The target is a WXG100 family type VII secretion target from a Chloroflexota bacterium.

Target sequence: MPEEFSVDPESLLRASARFSLESVELDAALARLRESLSALGDVCGDDEQGHTFGAAYKPNVAKLDKAMANLVEGLGGIGDAFDVMATNYLGGDSASQVRSR

Starting binder: NSLEEVEEEAEEILERARDRFEERKEETLDDLEGYPDDFKEFVEERLDDVREEKIDSFEEAYEELVDPN

Modelled complex:
Amino acid sequence: MPEEFSVDPESLLRASARFSLESVELDAALARLRESLSALGDVCGDDEQGHTFGAAYKPNVAKLDKAMANLVEGLGGIGDAFDVMATNYLGGDSASQVRSR
Amino acid sequence: NSLEEVEEEAEEILERARDRFEERKEETLDDLEGYPDDFKEFVEERLDDVREEKIDSFEEAYEELVDPN
């Protein structure tokens, strides 16, 4: 095509890749954190002090883990949304051509 | 020590997630410069929704871990 528009679907694809990458990188960091949290819980002794620590600590770790998972999913969802928008933008031109224009 | 190190790791991840999210949001809106203003506003609102729902919830959960009351 002879003319370049200022609106470029590639910018949507870049945004998709940007947030998808953030999701993957965060998930990897959180996996390491989950291992550290689990190891700390594992060193809780069976004596009264270790049991008391574990009982207070573990529910808060579980809440944090859920929030971390929700964030990873949210970032990935942003990436997916940008990908859909880019596809719809490009496909909108194709959908217009499905019939005699 | 071990507990404190884990809490510091979580705090670092939280700060990085917040900083990176804002940086990626700015990069995205800059990349959309040529798009209509109402589309850019829609994108910004969606990104702010994720920040409020996901990152702020992560922060709240982190704060409960370090100060369970």
């Amino acid at each position: 095509m002879p003319e370049e528009f200022s609106v470029d679907p590639e910018s949507l694809l870049r945004a998709s890749a940007r947030f998808s990458l953030e999701s993957v990188e965060l998930d990897a960091a959180l996996a390491r954190l989950r291992e550290s949290l689990s190891a700390l819980g594992d060193v809780c002794g069976d004596d009264e002090q270790g049991h008391t620590f574990g009982a207070a600590y573990k529910p808060n770790v579980a809440k944090l883990d859920k929030a971390m998972a929700n964030l990873v999913e949210g970032l990935g969802g942003i990436g997916d949304a940008f990908d859909v928008m880019a596809t719809n933008y490009l496909g909108g031109d194709s959908a217009s051509q499905v019939r005699s224009r | 020590n071990s507990l404190e190190e884990v809490e510091e790791e979580a705090e670092e991840i939280l700060e990085r997630a917040r900083d990176r999210f804002e940086e990626r949001k700015e990069e995205t809106l800059d990349d959309l410069e040529g798009y209509p203003d109402d589309f850019k506003e829609f994108v910004e609102e969606r990104l702010d929704d994720v920040r409020e729902e996901k990152i702020d919830s992560f922060e709240e959960a982190y704060e409960e871990l370090v100060d369970p009351n």

Every structure and outcome here is a computed prediction, untested by experiment.

## Step 1: T28D and K54R

We begin with two binder mutations. T28 rests against the target's A15 and F82 and hydrogen-bonds to its R18, while K54 lies along target N70, L71 and G74.

The pair ranks worse, so we keep the starting design. D28 forms a salt bridge with R18 but trades F82 for F19, and R54 hydrogen-bonds to the backbone of N70. Placing a charge beside nonpolar residues may be the cost.

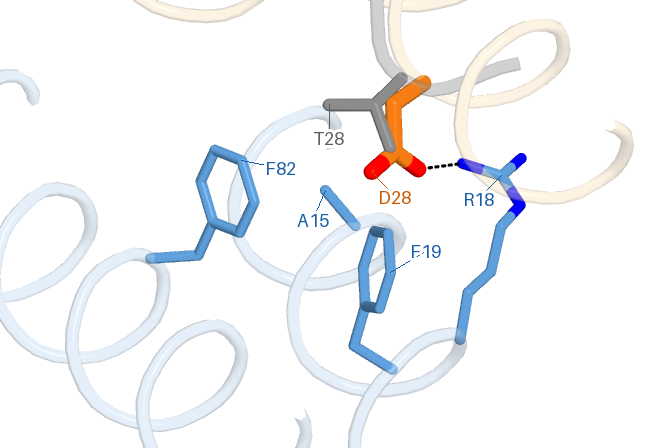
T28D, with the old side chain gray, the new one orange, and target A15, R18, F19 and F82 blue. Dashes in these pictures mark polar contacts in a single prediction; a bond that most other predictions lack is treated as absent in the text.

## Step 2: A17T and F58M

Binder A17 only grazes target L26 and L71, whereas F58 sits against target L64, M68 and L71.

Together the mutations are predicted to be beneficial, and we carry both forward. T17 stays peripheral. M58 keeps M68 and L71 and adds A67, while binder Y62 takes up the contact with L64. Flexible methionine may fit better than a rigid ring, though we cannot credit either mutation alone.

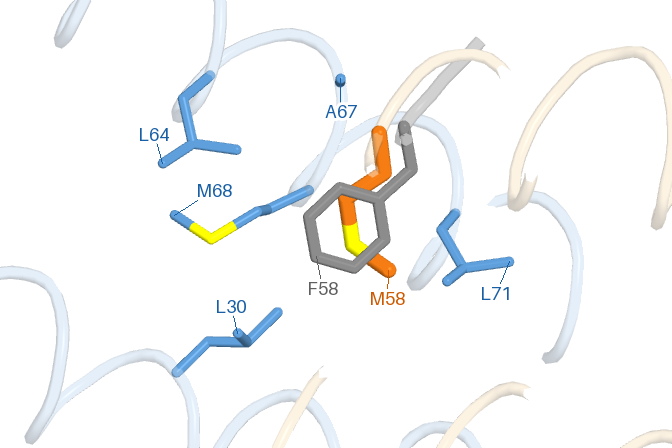
F58M, with target L64, A67, M68 and L71.

## Step 3: R46F

R46, on the binder's second helix, has no lasting contact with the target.

Phenylalanine here is predicted to improve binding, and it joins A17T and F58M in the best design so far. The ring reaches target I78 and A81, probably extending the hydrophobic interface over surface that arginine leaves unused.

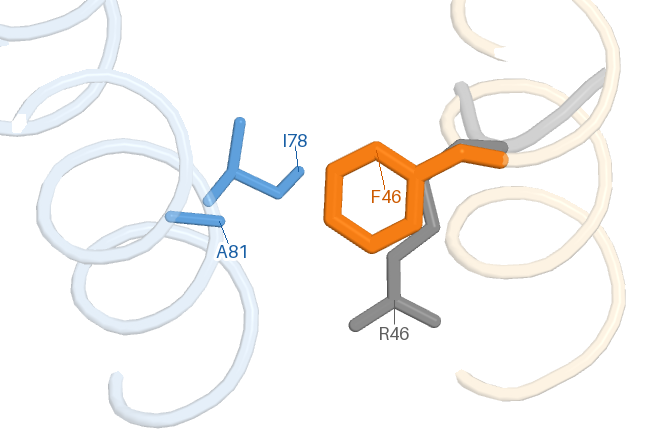
R46F, with target I78 and A81.

## Step 4: E27I and Y62H

Binder E27 makes a salt bridge with target R18, and Y62 leans on target L64.

The calculation disfavors this pair, and we drop it. I27 still touches R18 but cannot pair with its charge, and H62 scarcely reaches L64. Either loss could matter.

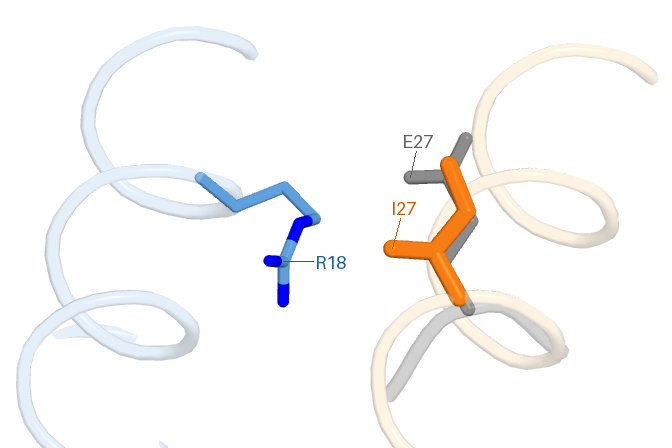
E27I beside target R18.

## Step 5: V6I and M58I

Binder V6 contacts target S36, L37 and L40, and M58 covers target A67, M68 and L71.

Predicted affinity is far lower, so neither mutation stays. Both isoleucines keep the same partners, so the contacts don't explain the result. Their branched shape may simply fit poorly.

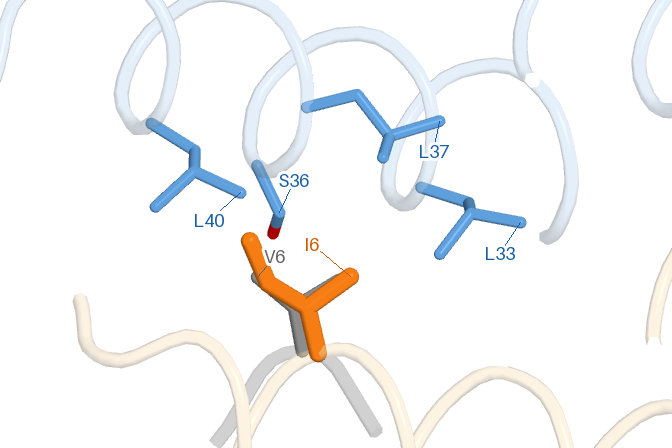
V6I, with target L33, S36, L37 and L40.

## Step 6: R24A and F39V

Binder R24 lies across target R18 and F19 and forms a salt bridge with E22. F39 meets target L12 and M85.

This design ranks far worse and is set aside. A24 loses the salt bridge, and V39 has no consistent partner on the target. Valine is probably too short to fill the ring's space, although the two effects are mixed here.

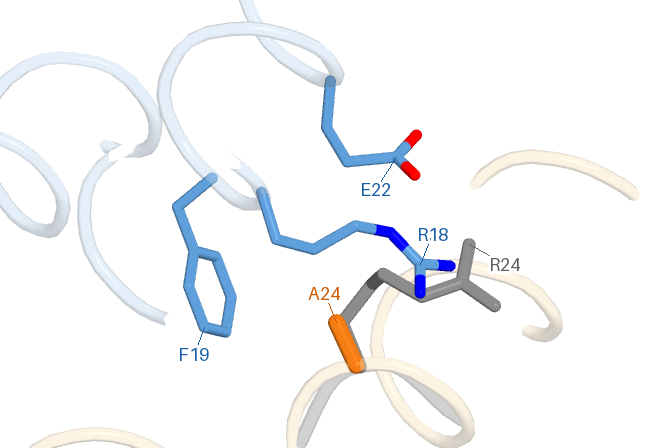
R24A, with target R18, F19 and E22.

## Step 7: T28Q

Now binder T28 changes alone. Recall its contacts with target A15 and F82 and its hydrogen bond to R18.

Glutamine is predicted to be strongly deleterious, so threonine stays. Q28 keeps A15 and F82 but loses the hydrogen bond. Nearby, binder E27 and L32 lose their packing against target R18 and L12, respectively. The longer side chain seems to disturb a site suited to a compact one.

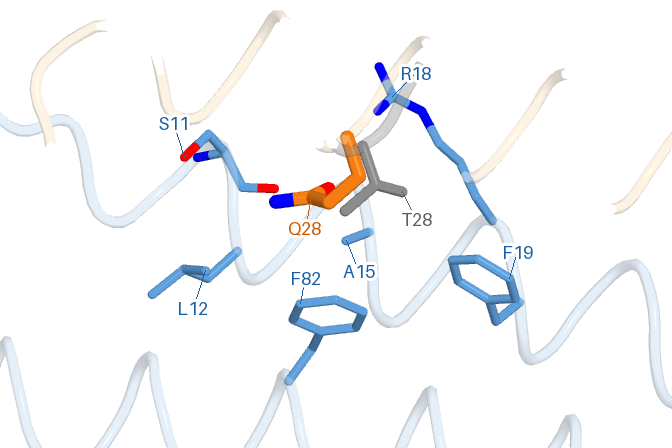
T28Q, with target L12, A15, R18 and F82.

## Step 8: Y35W

In the binder's loop, Y35 nestles against target V7, D8, L12 and Y89, hydrogen-bonding to S11 and the backbone of D8.

The mutation is predicted to be neutral, and we keep tyrosine. Tryptophan loses the backbone bond but preserves the ring's packing and the bond to S11, which suggests that another aromatic hydrogen-bond donor can serve.

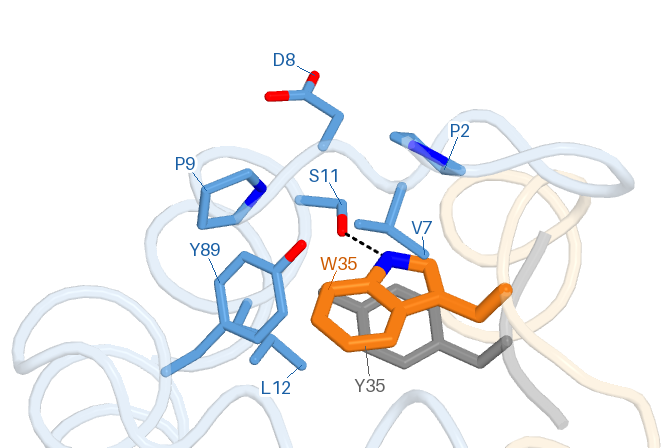
Y35W, with target V7, D8, S11, L12 and Y89.

## Step 9: T28L and P68F

We return to binder T28, beside target A15, R18 and F82, and also mutate P68, which just brushes target N60.

The combination is predicted to impair binding and is not kept. F68 gains target F53, A56 and Y57, but binder L3 loses F53. L28 keeps A15 and F82 yet, like glutamine, lacks the bond to R18. Those losses may outweigh the new contacts.

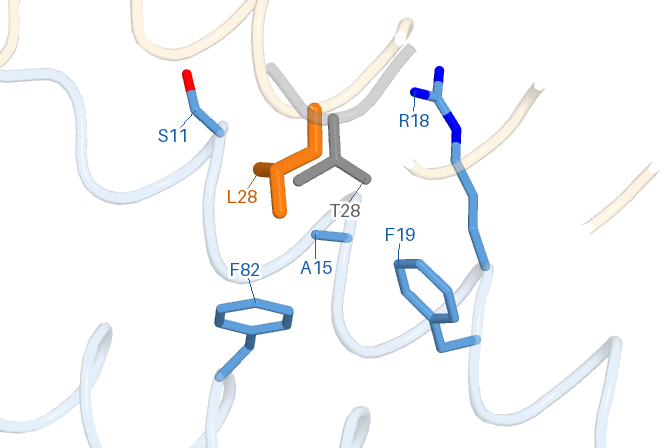
T28L, with target A15, R18, F19 and F82.

## Step 10: N69H

N69, the binder's C-terminal residue, makes no stable contact with the target.

Predicted affinity is essentially unchanged, and asparagine stays. Histidine finds no partner either, which probably explains the indifference.

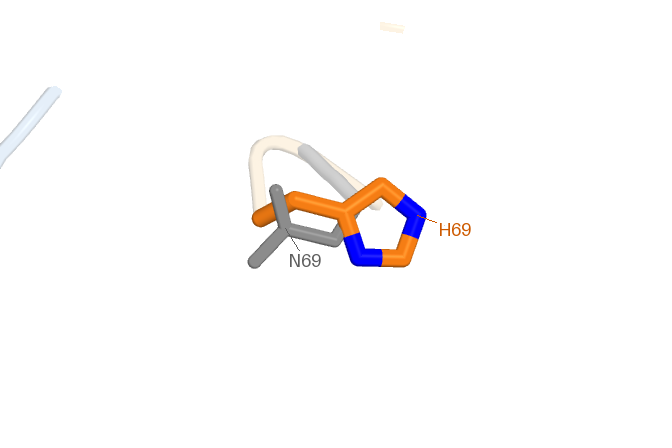
N69H, with no target residue near enough to show.

## Step 11: L47K and L65F

Binder L47 sits among target F19, I78 and F82, and L65 touches target Y57, N60 and V61.

The calculation strongly disfavors the pair, so both leucines remain. K47 loses I78, while F65 exchanges V61 for target L37 and L64, and binder Y62 loses L64. A lysine charge in a hydrophobic patch is a likely culprit, but the bulkier ring may contribute.

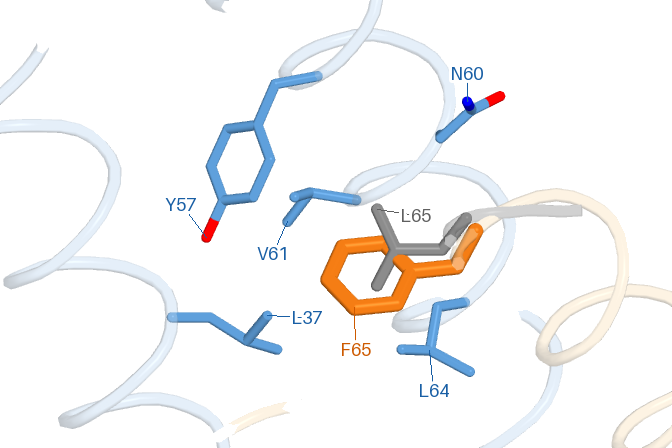
L65F, with target L37, Y57, N60, V61 and L64.

## Step 12: Y35V and I55F

Binder Y35 supplies ring packing and hydrogen bonds around target D8 and S11, and I55 touches target L71.

Predicted affinity falls sharply, and we discard both mutations. F55 still meets L71, but V35 retains only target V7. Stripping the loop of its aromatic anchor plausibly accounts for much of the drop.

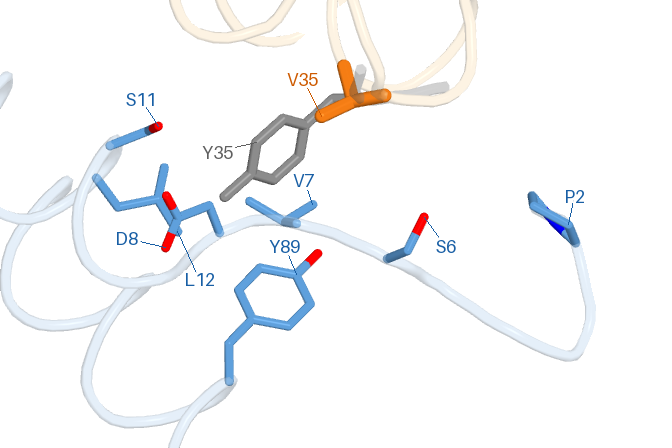
Y35V, with target V7, D8, S11, L12 and Y89.

## Step 13: Y35F and K54Y

Here we remove just the hydroxyl of binder Y35, the partner of target D8 and S11, and replace K54, which lies against target N70 and L71.

The result ranks worse and is not carried forward. F35 keeps the packing without the hydrogen bonds, and Y54 adds target G74 but has no charge. Either the hydroxyl or the charge could be missed.

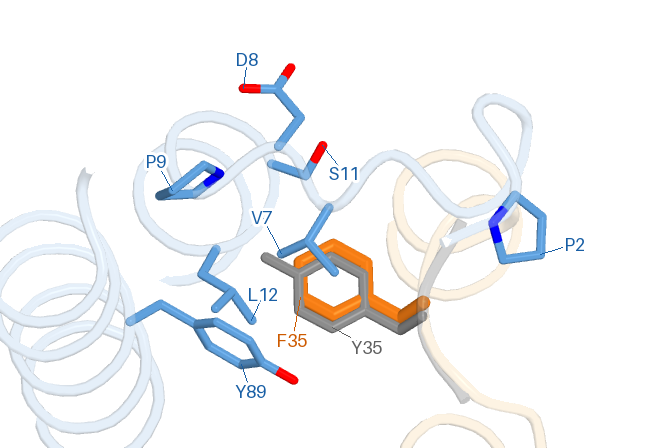
Y35F, with target V7, D8, S11, L12 and Y89.

## Step 14: E64L

Binder E64 has a salt bridge to target K63, and its backbone hydrogen-bonds to target N60.

Leucine ranks about the same, so we retain glutamate. The backbone bond survives and the salt bridge goes, suggesting that this charge pair adds little.

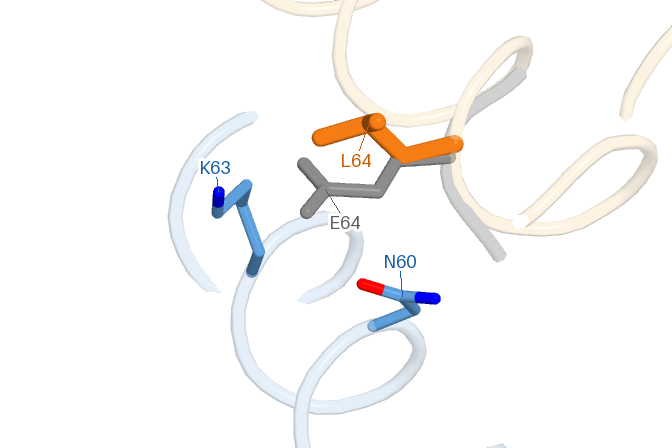
E64L, with target N60 and K63.

## Step 15: A10F and E27W

Binder A10 touches target L33, and E27 pairs with target R18.

The two mutations together are predicted to be neutral, and neither is adopted. F10 adds target L64, while W27 lies against R18 without a salt bridge. A gain may offset a loss, or both positions may be tolerant.

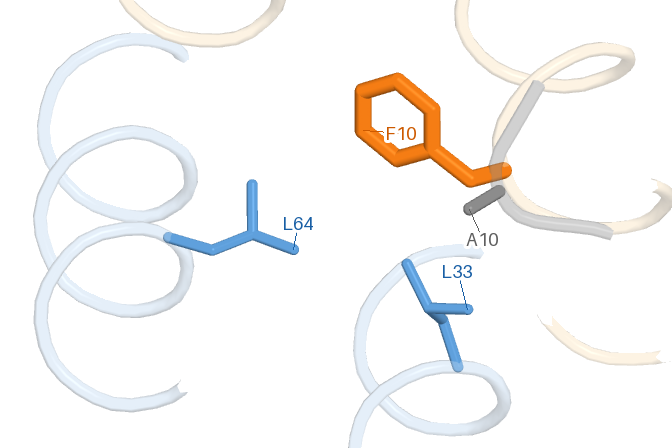
A10F, with target L33 and L64.

## Step 16: K54L

This time binder K54, alongside target N70 and L71, changes by itself.

Leucine is predicted to be deleterious, so lysine stays. L54 keeps both partners and adds target G74, so lost contacts are not the explanation. Perhaps this position prefers a long side chain with a charged tip.

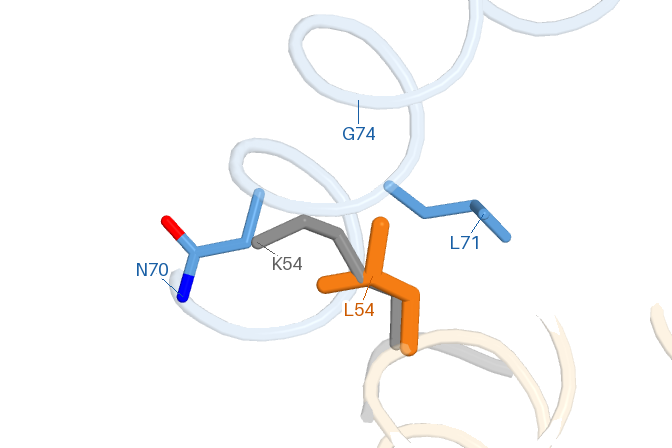
K54L, with target N70, L71 and G74.

## Step 17: F21R and Y62I

Binder F21 fits against target F19, L75 and I78, and Y62 against target L64.

Predicted affinity is lower, and we leave both mutations behind. I62 keeps L64, but R21 only skims target E22 and L75, and binder R20 loses its salt bridge to E22. Taking the ring out of a hydrophobic cluster is the likelier cause.

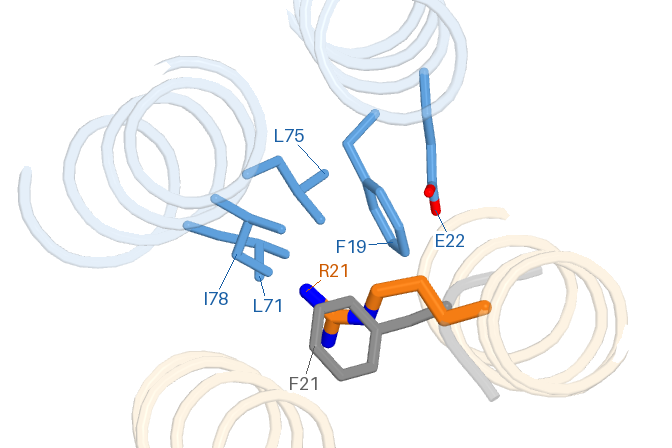
F21R, with target F19, E22, L75 and I78.

## Step 18: R24Q and K54R

Binder R24 contacts target R18 and F19 and pairs with E22, while K54 runs along target N70 and L71.

The calculation has no clear preference, so the best design so far stands. Q24 keeps R18 and F19 but loses E22. R54 touches L71 and G74 and hydrogen-bonds to the backbone of N70. Unless the two effects cancel, this points to T28D in step 1 and F39V in step 6 as the costly mutations.

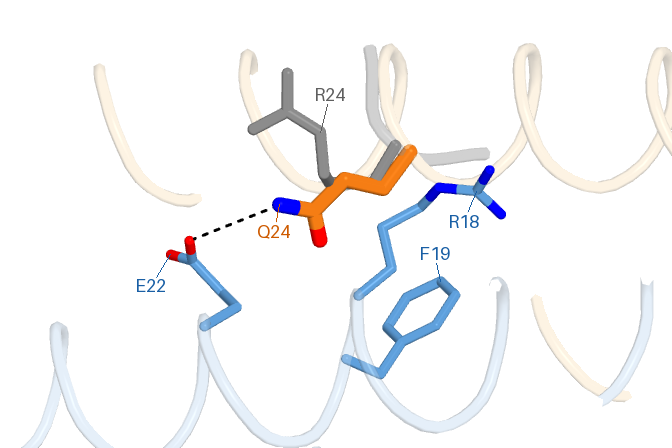
R24Q, with target R18, F19 and E22.

## What this target wants

The best design overall carries A17T, R46F and F58M. It ranks far better than the start, and its interface is predicted with confidence.

Final binder: NSLEEVEEEAEEILERTRDRFEERKEETLDDLEGYPDDFKEFVEEFLDDVREEKIDSMEEAYEELVDPN

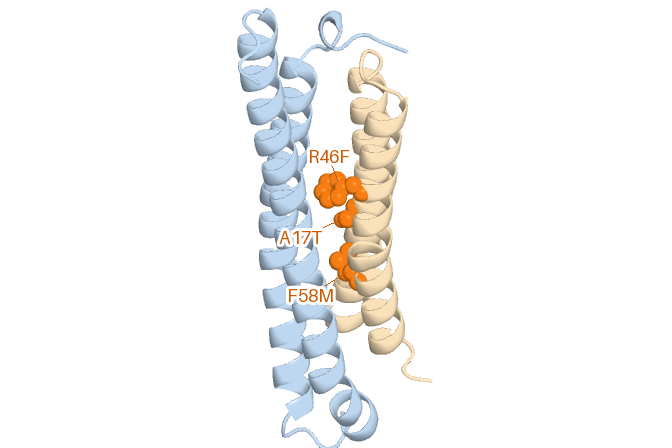
The final complex, with the target pale blue, the binder pale orange and the mutated side chains as orange spheres.

The predictions favor a helical binder with a well-fitted hydrophobic face. Binder F21, F39 and L47 cover the target's L12, F19, L75, I78, F82 and M85, and phenylalanine at 46 extends that face, the one gain traced to a single mutation. Methionine at 58 is favored in company with T17.

Around that core, the calculation prefers a compact threonine at binder position 28, bonded to target R18, and an aromatic hydrogen-bond donor at 35. It also appears to favor lysine or arginine at 54. The salt bridges from binder positions 24, 27 and 64 look more negotiable.

The predictions argue against charges at binder positions 21 and 47, small side chains at 35 and 39, and isoleucines at both 6 and 58, though these lessons come from paired mutations. They also disfavor larger residues at 28 and leucine at 54, where reaching more of the target still gives lower predicted affinity.